The target was a PqqD family protein from a member of the Mycoplasmatota; the sequence used may be one domain of a longer protein. PqqD itself is best known as a small peptide-binding protein in the biosynthesis of the cofactor PQQ.

Target sequence: MRIKEGYILKDVANQYVVVPIGNEAINFNGMLRLNKTAKLLFEALLEEQEIEDLILLLKENYDISEEDALRDVKDFLTVLESKNILL

The site considered here centres on the target strand M31, L32, R33 and L34, with F28, N29 and G30 in the loop before it and N35 just after. Helical residues line the rest: T37 and A38 on one side, then D72, F76, V79 and K83. It is a mixed surface, with greasy side chains set among two positive charges (R33, K83) and a negative one (D72).

The binder was a nanobody of 122 residues, numbered here sequentially along the chain rather than by an antibody scheme. Most substitutions fell in its third variable loop, CDR3.

Starting binder: EVQLQASGGGFVQPGGSLRLSCAASGATFSPDAMGWFRQAPGKEREFVSAIRLGGGITHYYADSVKGRFTISRDNSKNTVYLQMNSLRAEDTATYYCAWVFRLSRGVELDYWGQGTQVTVSS

In silico complex, binder last:
């Protein structure tokens, strides 16, 4: 799974912002604001990832259980899928 | 699909007042916050004011507008207002309203509507 082309991640005033550009701006009338954890997952998904890769990424960067990491990853992927941002 | 329409802009002299309003249509879910941004020619869009609705109502203002602008909403939660007093030339901008939705922990979505022009000039 991977982020579609046409989404830009920016660091603006200590917030991480995802903005659609080009054709994707037609399908998305706004922007996402991400915390550090969500930004980490979004950046990884700029390249092809499996769910297990994202779980490992969270466990490497935070002191959390695999169960909590799985929940956070699934919640984030559900958001991206619901907004048609994933390939 | 939510459609946001900002209105109430206009031409005003320095020191004057305007009241902006923003009505939403097509909403199928409640926002977590409603607010205002502005964009002057040649500048990036900047935050002006917001109301956050979780755990009690909290009002936020950019430092540049504190004490001059007041954000409010009607009881239906479908309309947000921005009372702008003591207007200055630097307040000249297109003003956009926004609804903010929390999609998941750590992810929020901002919708924007069409803007309304505010011009402050002597």
């Amino acid at each position: 799974m991977r982020i579609k082309e046409g989404y830009i991640l920016k660091d603006v005033a200590n917030q991480y912002v995802v903005v659609p550009i080009g054709n994707e701006a037609i399908n998305f009338n706004g922007m996402l604001r991400l915390n550090k954890t969500a930004k980490l997952l979004f950046e990884a998904l700029l390249e092809e990832q499996e769910i297990e890769d994202l779980i490992l990424l969270l466990k490497e960067n935070y002191d959390i259980s695999e169960e909590d990491a799985l929940r956070d990853v699934k919640d984030f992927l559900t958001v991206l899928e619901s907004k048609n941002i994933l390939l | 699909e939510v459609q946001l329409q900002a209105s109430g802009g206009g031409f005003v002299q320095p020191g004057g007042s305007l009241r902006l309003s923003c009505a939403a249509s097509g909403a199928t879910f409640s926002p977590d916050a409603m607010g205002w941004f502005r964009q002057a020619p040649g500048k990036e869009r900047e935050f002006v004011s917001a109301i956050r609705l979780g755990g009690g109502i909290t009002h936020y203002y950019a430092d540049s507008v504190k004490g001059r602008f007041t954000i409010s909403r009607d009881n239906s939660k479908n309309t947000v207002y921005l009372q702008m007093n003591s207007l200055r030339a630097e307040d000249t901008a297109t003003y956009y309203c926004a609804w903010v939705f929390r999609l998941s922990r750590g992810v929020e979505l901002d919708y924007w509507g069409q803007g309304t022009q505010v011009t402050v000039s002597s």

All structures, and all gains, losses and null results below, are computed estimates; nothing was measured. Each trial was compared with the best design so far.

Trial 1 combined L103M and G106P, both in CDR3. The starting design had no reliably placed pose, so what L103 and G106 touched was unknown. Affinity for the target after the pair was predicted to be reduced, and the starting design was kept. The variant had no dependable pose either. Proline stiffens a backbone and glycine loosens it, so G106P may have restricted the loop, but the contacts could not show this, and the two changes were not separated.

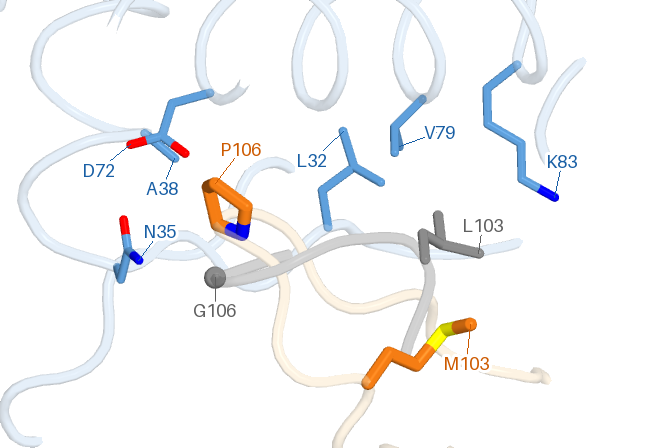
Close-up of L103M and G106P, with the old side chains in gray, the new ones in orange and target residues including L32, N35, V79 and K83 in blue. These views use one predicted model apiece and draw its polar contacts as dashes; the discussion ignores those that don't recur across predictions.

Trial 2 paired L103N with D110Q, the second position lying near the end of CDR3. The contacts of L103 and D110 in the starting design were likewise unresolved. Predicted scoring of the double variant placed it below the best design so far, which stayed the start. No trustworthy contacts emerged for N103 or Q110. L103N swaps a greasy side chain for a polar one and D110Q removes a negative charge; either could have mattered.

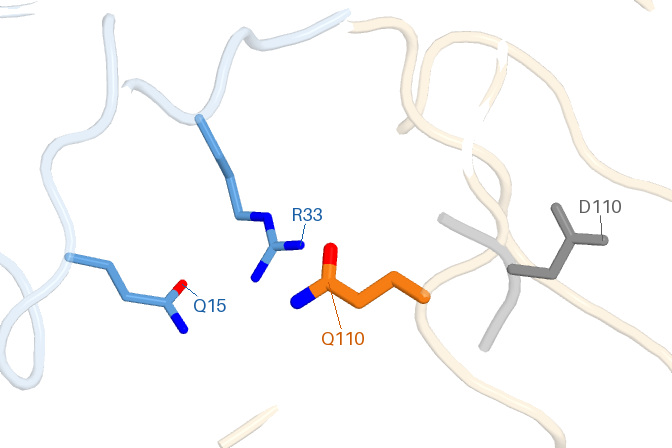
Close-up of D110Q, with the old binder laid onto the new pose and target residues Q15 and R33 drawn.

Trial 3 tested L103F with S104D, neighbours in the middle of CDR3. Neither original residue had a known partner on the target. Introduced into the best design so far, the pair was predicted to produce a loss in binding, so it was not carried forward. With the new pose also uncertain, the contacts did not explain the result.

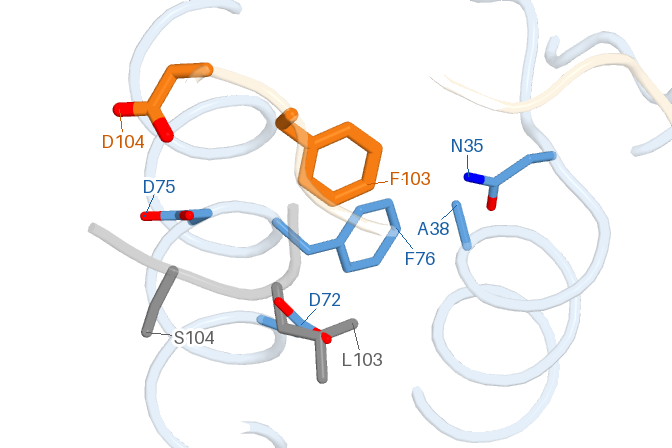
Close-up of L103F and S104D, with the old binder laid onto the new pose and target residues N35, A38, D72, D75 and F76 drawn.

Trial 4 made one change, R105S, again in CDR3. R105 carried a positive charge, but its surroundings in the starting design were not confidently known. Affinity after R105S was predicted to be reduced, and the start remained the best design. Serine is shorter and uncharged, so a lost charge interaction is possible, though no contact was resolved to support that.

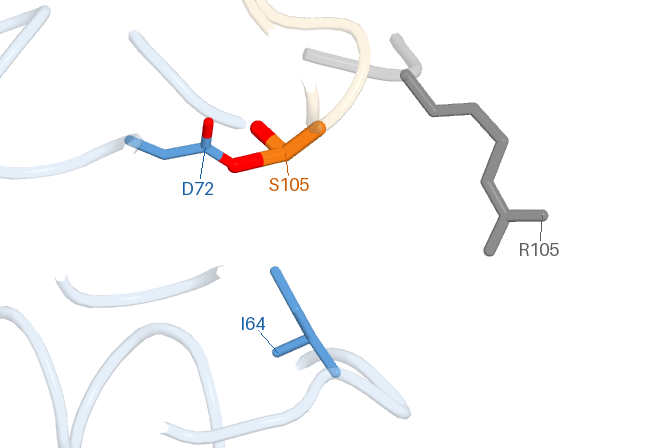
Close-up of R105S, with the old binder laid onto the new pose and target residues I64 and D72 drawn.

Trial 5 was also a single substitution, L109V, towards the end of CDR3. Nothing reliable was known of what L109 touched. Predicted scoring of L109V against the target placed it above the best design so far, and it became the new best. The variant had a usable pose, in which V109 sat against the target's F28 and L32. A compact nonpolar side chain plausibly suits that greasy pair, although without a dependable earlier pose the advantage over leucine could not be traced.

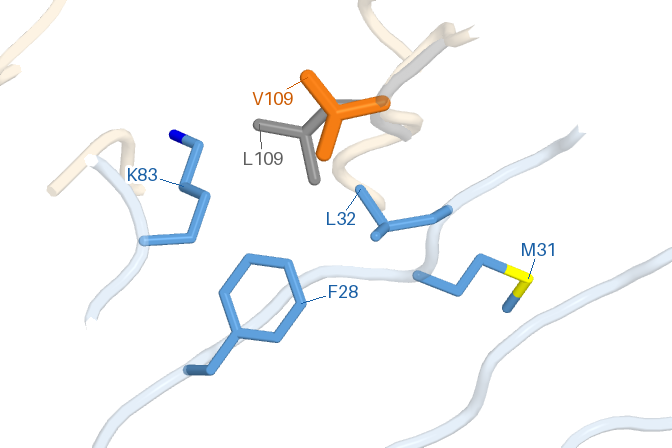
Close-up of L109V, with target residues F28, M31, L32 and K83 drawn.

Trial 6 started from the V109 design and made G106W. In that design, G106 formed a backbone-to-backbone hydrogen bond with the target's N35. Introduced into the best design so far, G106W was predicted to produce a loss in binding, and the V109 design was retained. The tryptophan had no reliable placement. Its bulk may have been hard to fit where glycine had let the two backbones pair.

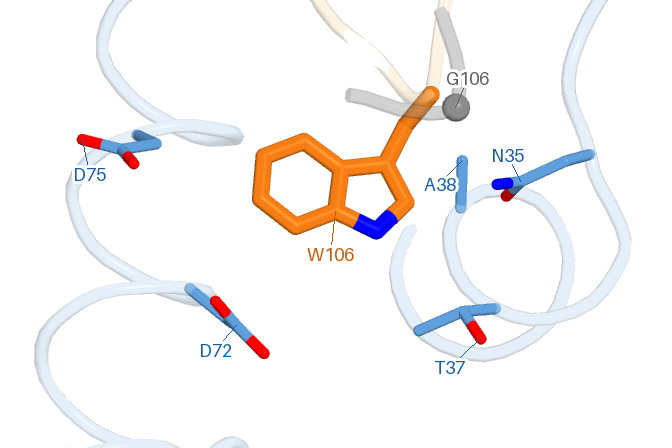
Close-up of G106W, with target residues N35, T37, A38, D72 and D75 drawn.

Trial 7 changed Y111 to valine (Y111V) at the far end of CDR3. Y111 lay against N29 and G30 of the target and hydrogen-bonded to K83. Affinity after Y111V was predicted to be greatly reduced, and the substitution was dropped. V111 had no confident contacts. Valine has neither an aromatic ring nor a polar group, so it could not replace the tyrosine's side-chain hydrogen bond, which probably contributed to the loss.

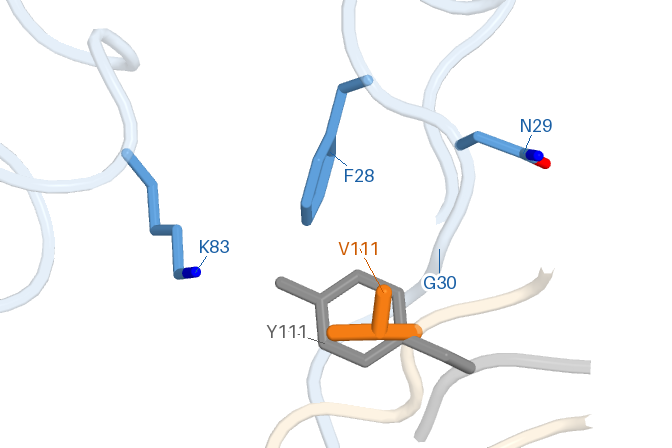
Close-up of Y111V, with target residues F28, N29, G30 and K83 drawn.

Trial 8 combined E108Y and D110A. Both acidic residues formed salt bridges with the target's R33; in addition, the backbone of E108 paired with that of R33, and the backbone of D110 with that of M31. Predicted scoring of the double variant placed it far below the best design so far, which was unchanged. No reliable pose remained. Removing both negative charges facing R33 at once is a likely part of the cause, but the trial could not say which position mattered more.

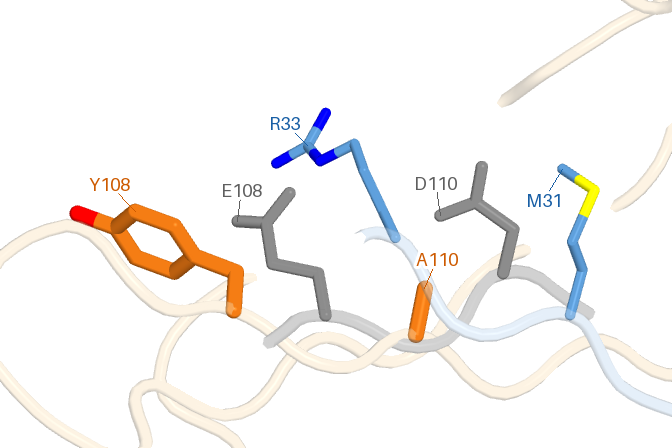
Close-up of E108Y and D110A, with target residues M31 and R33 drawn.

Trial 9 joined G106D and E108Q. G106 offered only its backbone bond to N35, while E108 had its backbone pairing and salt bridge with R33. Introduced into the best design so far, the two together were predicted to produce a gain in binding, and both were carried forward. D106 kept the backbone bond, added a side-chain hydrogen bond to N35, and lay against N35, T37 and A38, despite sitting near the like-charged D72. Q108 kept its backbone bond and rested on R33 without the salt bridge. Elsewhere, the binder's E1 gained a salt bridge with K83 and V107 met L32 and V79, while Y111 no longer touched N29. The added polar contact with N35 may have helped, but the gain belongs to the pair.

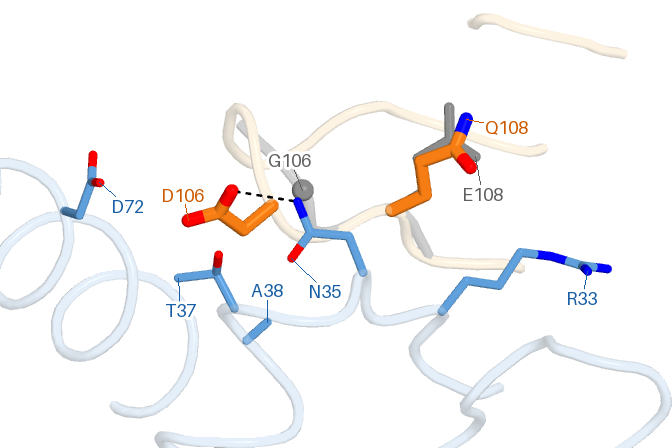
Close-up of G106D and E108Q, with target residues R33, N35, T37, A38 and D72 drawn.

Trial 10 tried L103D with D106L. In the new best design, L103 packed against V79, and D106 had the contacts with N35, T37 and A38 just described. Affinity after this pair was predicted to be greatly reduced, and neither change was kept. The pose was no longer dependable. A charged side chain is a poor match for V79, and leucine cannot make a side-chain hydrogen bond to N35; both losses may have counted.

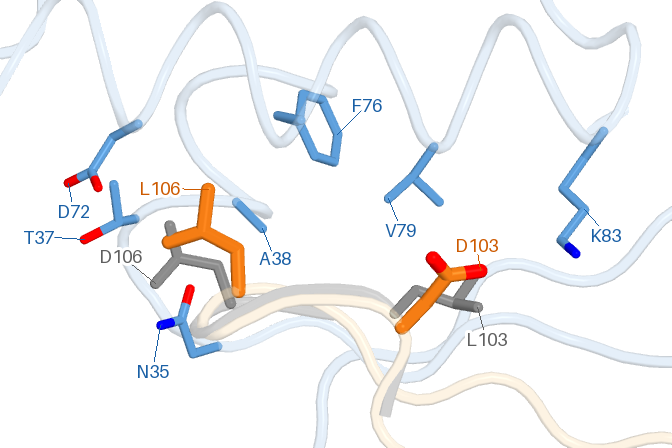
Close-up of L103D and D106L, with target residues including N35, T37, D72, V79 and K83 drawn.

Trial 11 made D110S alone. D110 had its backbone bond with M31, touched M31 and R33, and held a salt bridge with R33. Predicted scoring of D110S placed it about level with the best design so far, which was therefore left as it was. S110 kept the backbone bond to M31 but lost the salt bridge and the side-chain packing, while L103 now leaned on K83. The charge at 110 thus seemed dispensable in this setting, perhaps because the backbone bond survived.

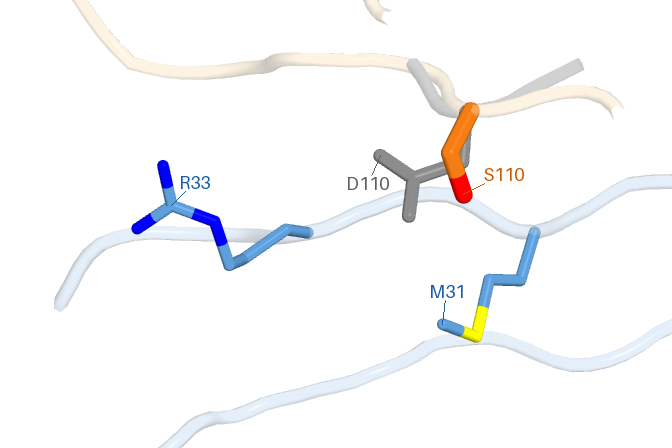
Close-up of D110S, with target residues M31 and R33 drawn.

Trial 12 combined L103F and S104F. L103 packed on V79, and S104 made only slight contact with the same residue. Introduced into the best design so far, the two phenylalanines were predicted to produce a large loss in binding, and they were set aside. Neither had a confident position. Two large rings side by side may have been too bulky for this part of the interface, though the contacts could not confirm it.

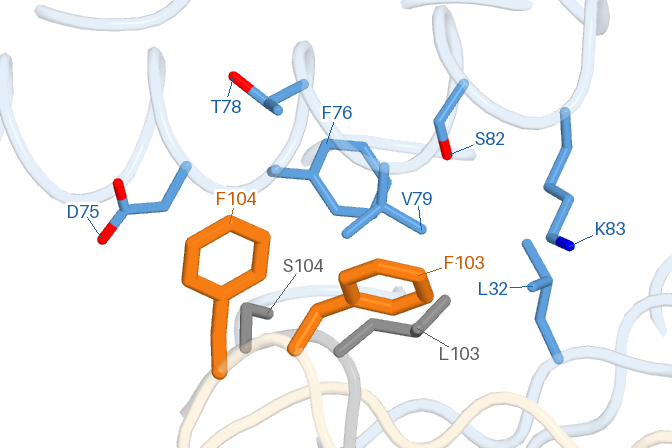
Close-up of L103F and S104F, with target residues including L32, F76, V79 and K83 drawn.

Trial 13 returned to position 110 with D110K. The aspartate still had its backbone bond to M31, its packing on M31 and R33, and its salt bridge with R33. Affinity after D110K was predicted to be greatly reduced, and D110 stayed. The lysine had no reliable contacts. Its positive charge would be expected to repel R33, which fits the contrast with uncharged serine.

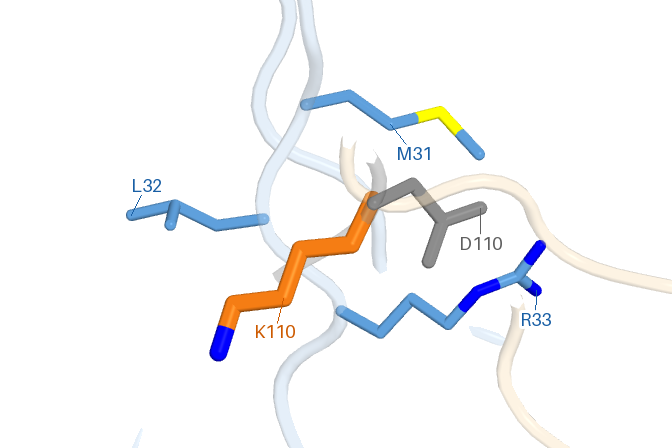
Close-up of D110K, with the variant laid onto the earlier design's pose and target residues M31, L32 and R33 drawn.

Trial 14 paired D110I with A33S, the latter in CDR1, the first variable loop. A33 had no steady contact with the target; D110 had the same contacts as in the previous trial. Predicted scoring of the double variant placed it above the best design so far, and both substitutions were carried forward. I110 gave up the salt bridge but kept the backbone bond to M31 and the packing on M31 and R33. Q108 gained a side-chain hydrogen bond to R33, while W112 lost its hydrogen bonds with N29. S33 still touched nothing steadily. Isoleucine's nonpolar side chain plausibly suits M31, but A33S was not tested apart from it.

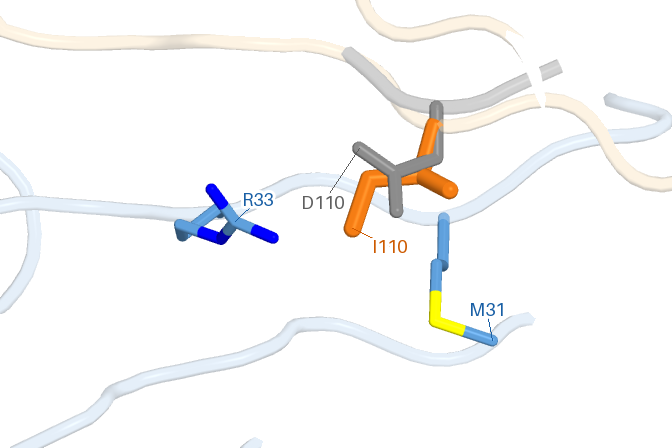
Close-up of D110I, with target residues M31 and R33 drawn.

Trial 15 combined F101W with Q108I. F101, early in CDR3, had no steady target contact; Q108 hydrogen-bonded to R33 through both backbone and side chain. Introduced into the best design so far, the pair was predicted to produce a loss in binding, and it was not adopted. I108 kept the backbone bond and packed on R33, but the side-chain hydrogen bond was gone, as was E1's salt bridge with K83. Isoleucine cannot replace glutamine's polar contact, a probable factor, although F101W may also have contributed.

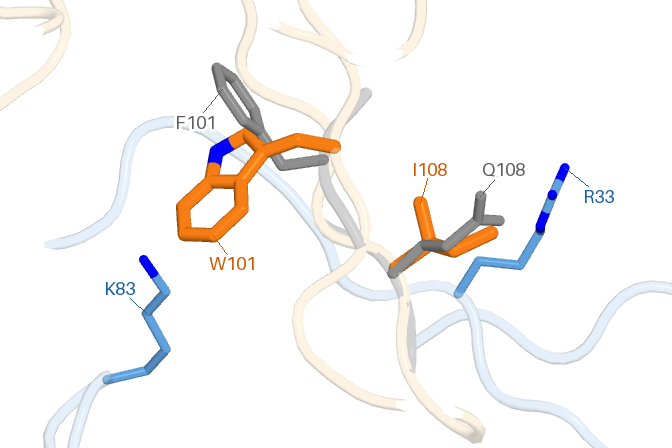
Close-up of F101W and Q108I, with target residues R33 and K83 drawn.

Trial 16 tested S104V with Y111D. S104 only grazed V79, whereas Y111 packed on F28 and hydrogen-bonded to K83. Affinity after the pair was predicted to be greatly reduced, and the best design was unchanged. The new pose was unreliable. An aspartate might have been expected to suit the positive K83, so charge alone does not account for the result; loss of the aromatic ring beside F28 is a likelier reason.

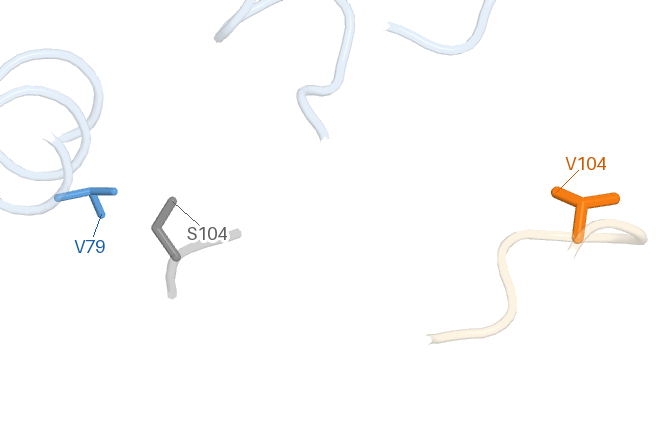
Close-up of S104V, with the variant laid onto the earlier design's pose and target residue V79 drawn.

Trial 17 combined V109A and Y111W. V109 packed on F28 and L32, and Y111 had its contacts with F28 and K83. Predicted scoring of the double variant placed it far below the best design so far, so both original residues stayed. A109 had only faint contact with M31 and L32. W111 still packed on F28 and K83 but lost the hydrogen bond to K83, and E1's salt bridge with K83 disappeared too. W112 gained contacts with N29 and G30 that evidently did not compensate. The smaller nonpolar surface at 109 and the lost hydrogen bond at 111 both fit the drop.

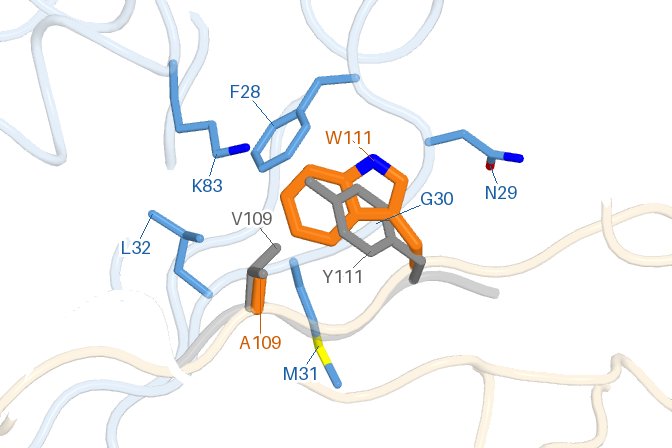
Close-up of V109A and Y111W, with target residues including F28, N29, L32 and K83 drawn.

Trial 18 paired L103Q with I110L. L103 packed on V79, and I110 had its backbone bond to M31 and its packing on M31 and R33. Introduced into the best design so far, the pair was predicted to produce a large loss in binding, and it was rejected. No dependable contacts remained. Polar glutamine is a poorer partner for V79 than leucine, which may explain part of it; why leucine at 110 might fall short of isoleucine was not clear from the contacts.

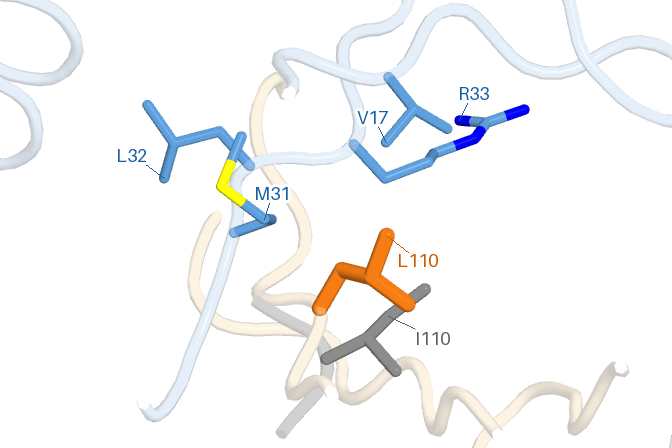
Close-up of I110L, with target residues V17, M31, L32 and R33 drawn.

The best design overall was therefore the one from trial 14, which carried A33S, G106D, E108Q, L109V and D110I relative to the start. It was predicted to bind far better than the starting design, with moderate confidence in its modelled interface.

Final binder: EVQLQASGGGFVQPGGSLRLSCAASGATFSPDSMGWFRQAPGKEREFVSAIRLGGGITHYYADSVKGRFTISRDNSKNTVYLQMNSLRAEDTATYYCAWVFRLSRDVQVIYWGQGTQVTVSS

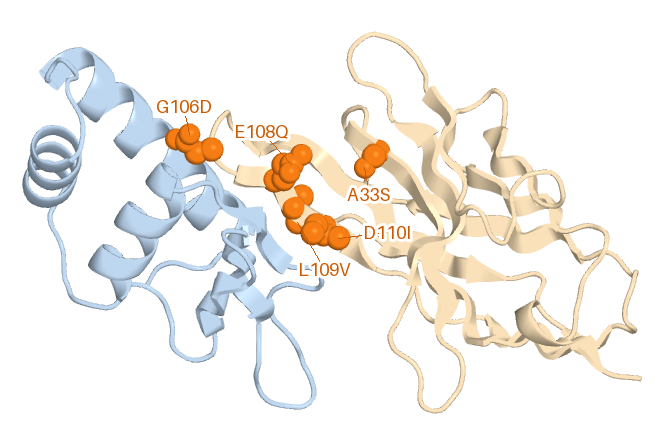
The whole final complex, with the target in pale blue, the binder in pale orange and the side chains that differ from the start shown as orange spheres.

What this target wants from a binder, as far as the predictions go, is a CDR3 that pairs with its M31 to N35 stretch and presents alternating polar and nonpolar side chains. In the final model, backbone hydrogen bonds linked binder positions 106, 108 and 110 to N35, R33 and M31.

Position 106 favored a small polar or acidic side chain that can reach N35; tryptophan did worse there, and proline and leucine failed in company with other changes. V107, never varied, filled a greasy patch formed by L32, L34, F76 and V79. At 108, glutamine appeared in the better designs, bonding to R33, while tyrosine and isoleucine did not help in the pairs tested. Position 109 favored valine against F28 and L32, with alanine probably too small.

Position 110 was more tolerant than its salt bridge suggested: serine matched aspartate, and isoleucine came with a gain, but lysine, facing R33, is one to avoid. The predictions favored keeping Y111, whose ring met F28 and whose hydrogen bond reached K83; valine alone cost a great deal, and aspartate and tryptophan fared badly in pairs. L103 is best left as a nonpolar residue near V79, since every replacement came with a loss, though never on its own. The same caution applies to S104. R105S was also unfavorable, for reasons the contacts left open. At the edge of the interface, E1 is worth keeping for its salt bridge with K83.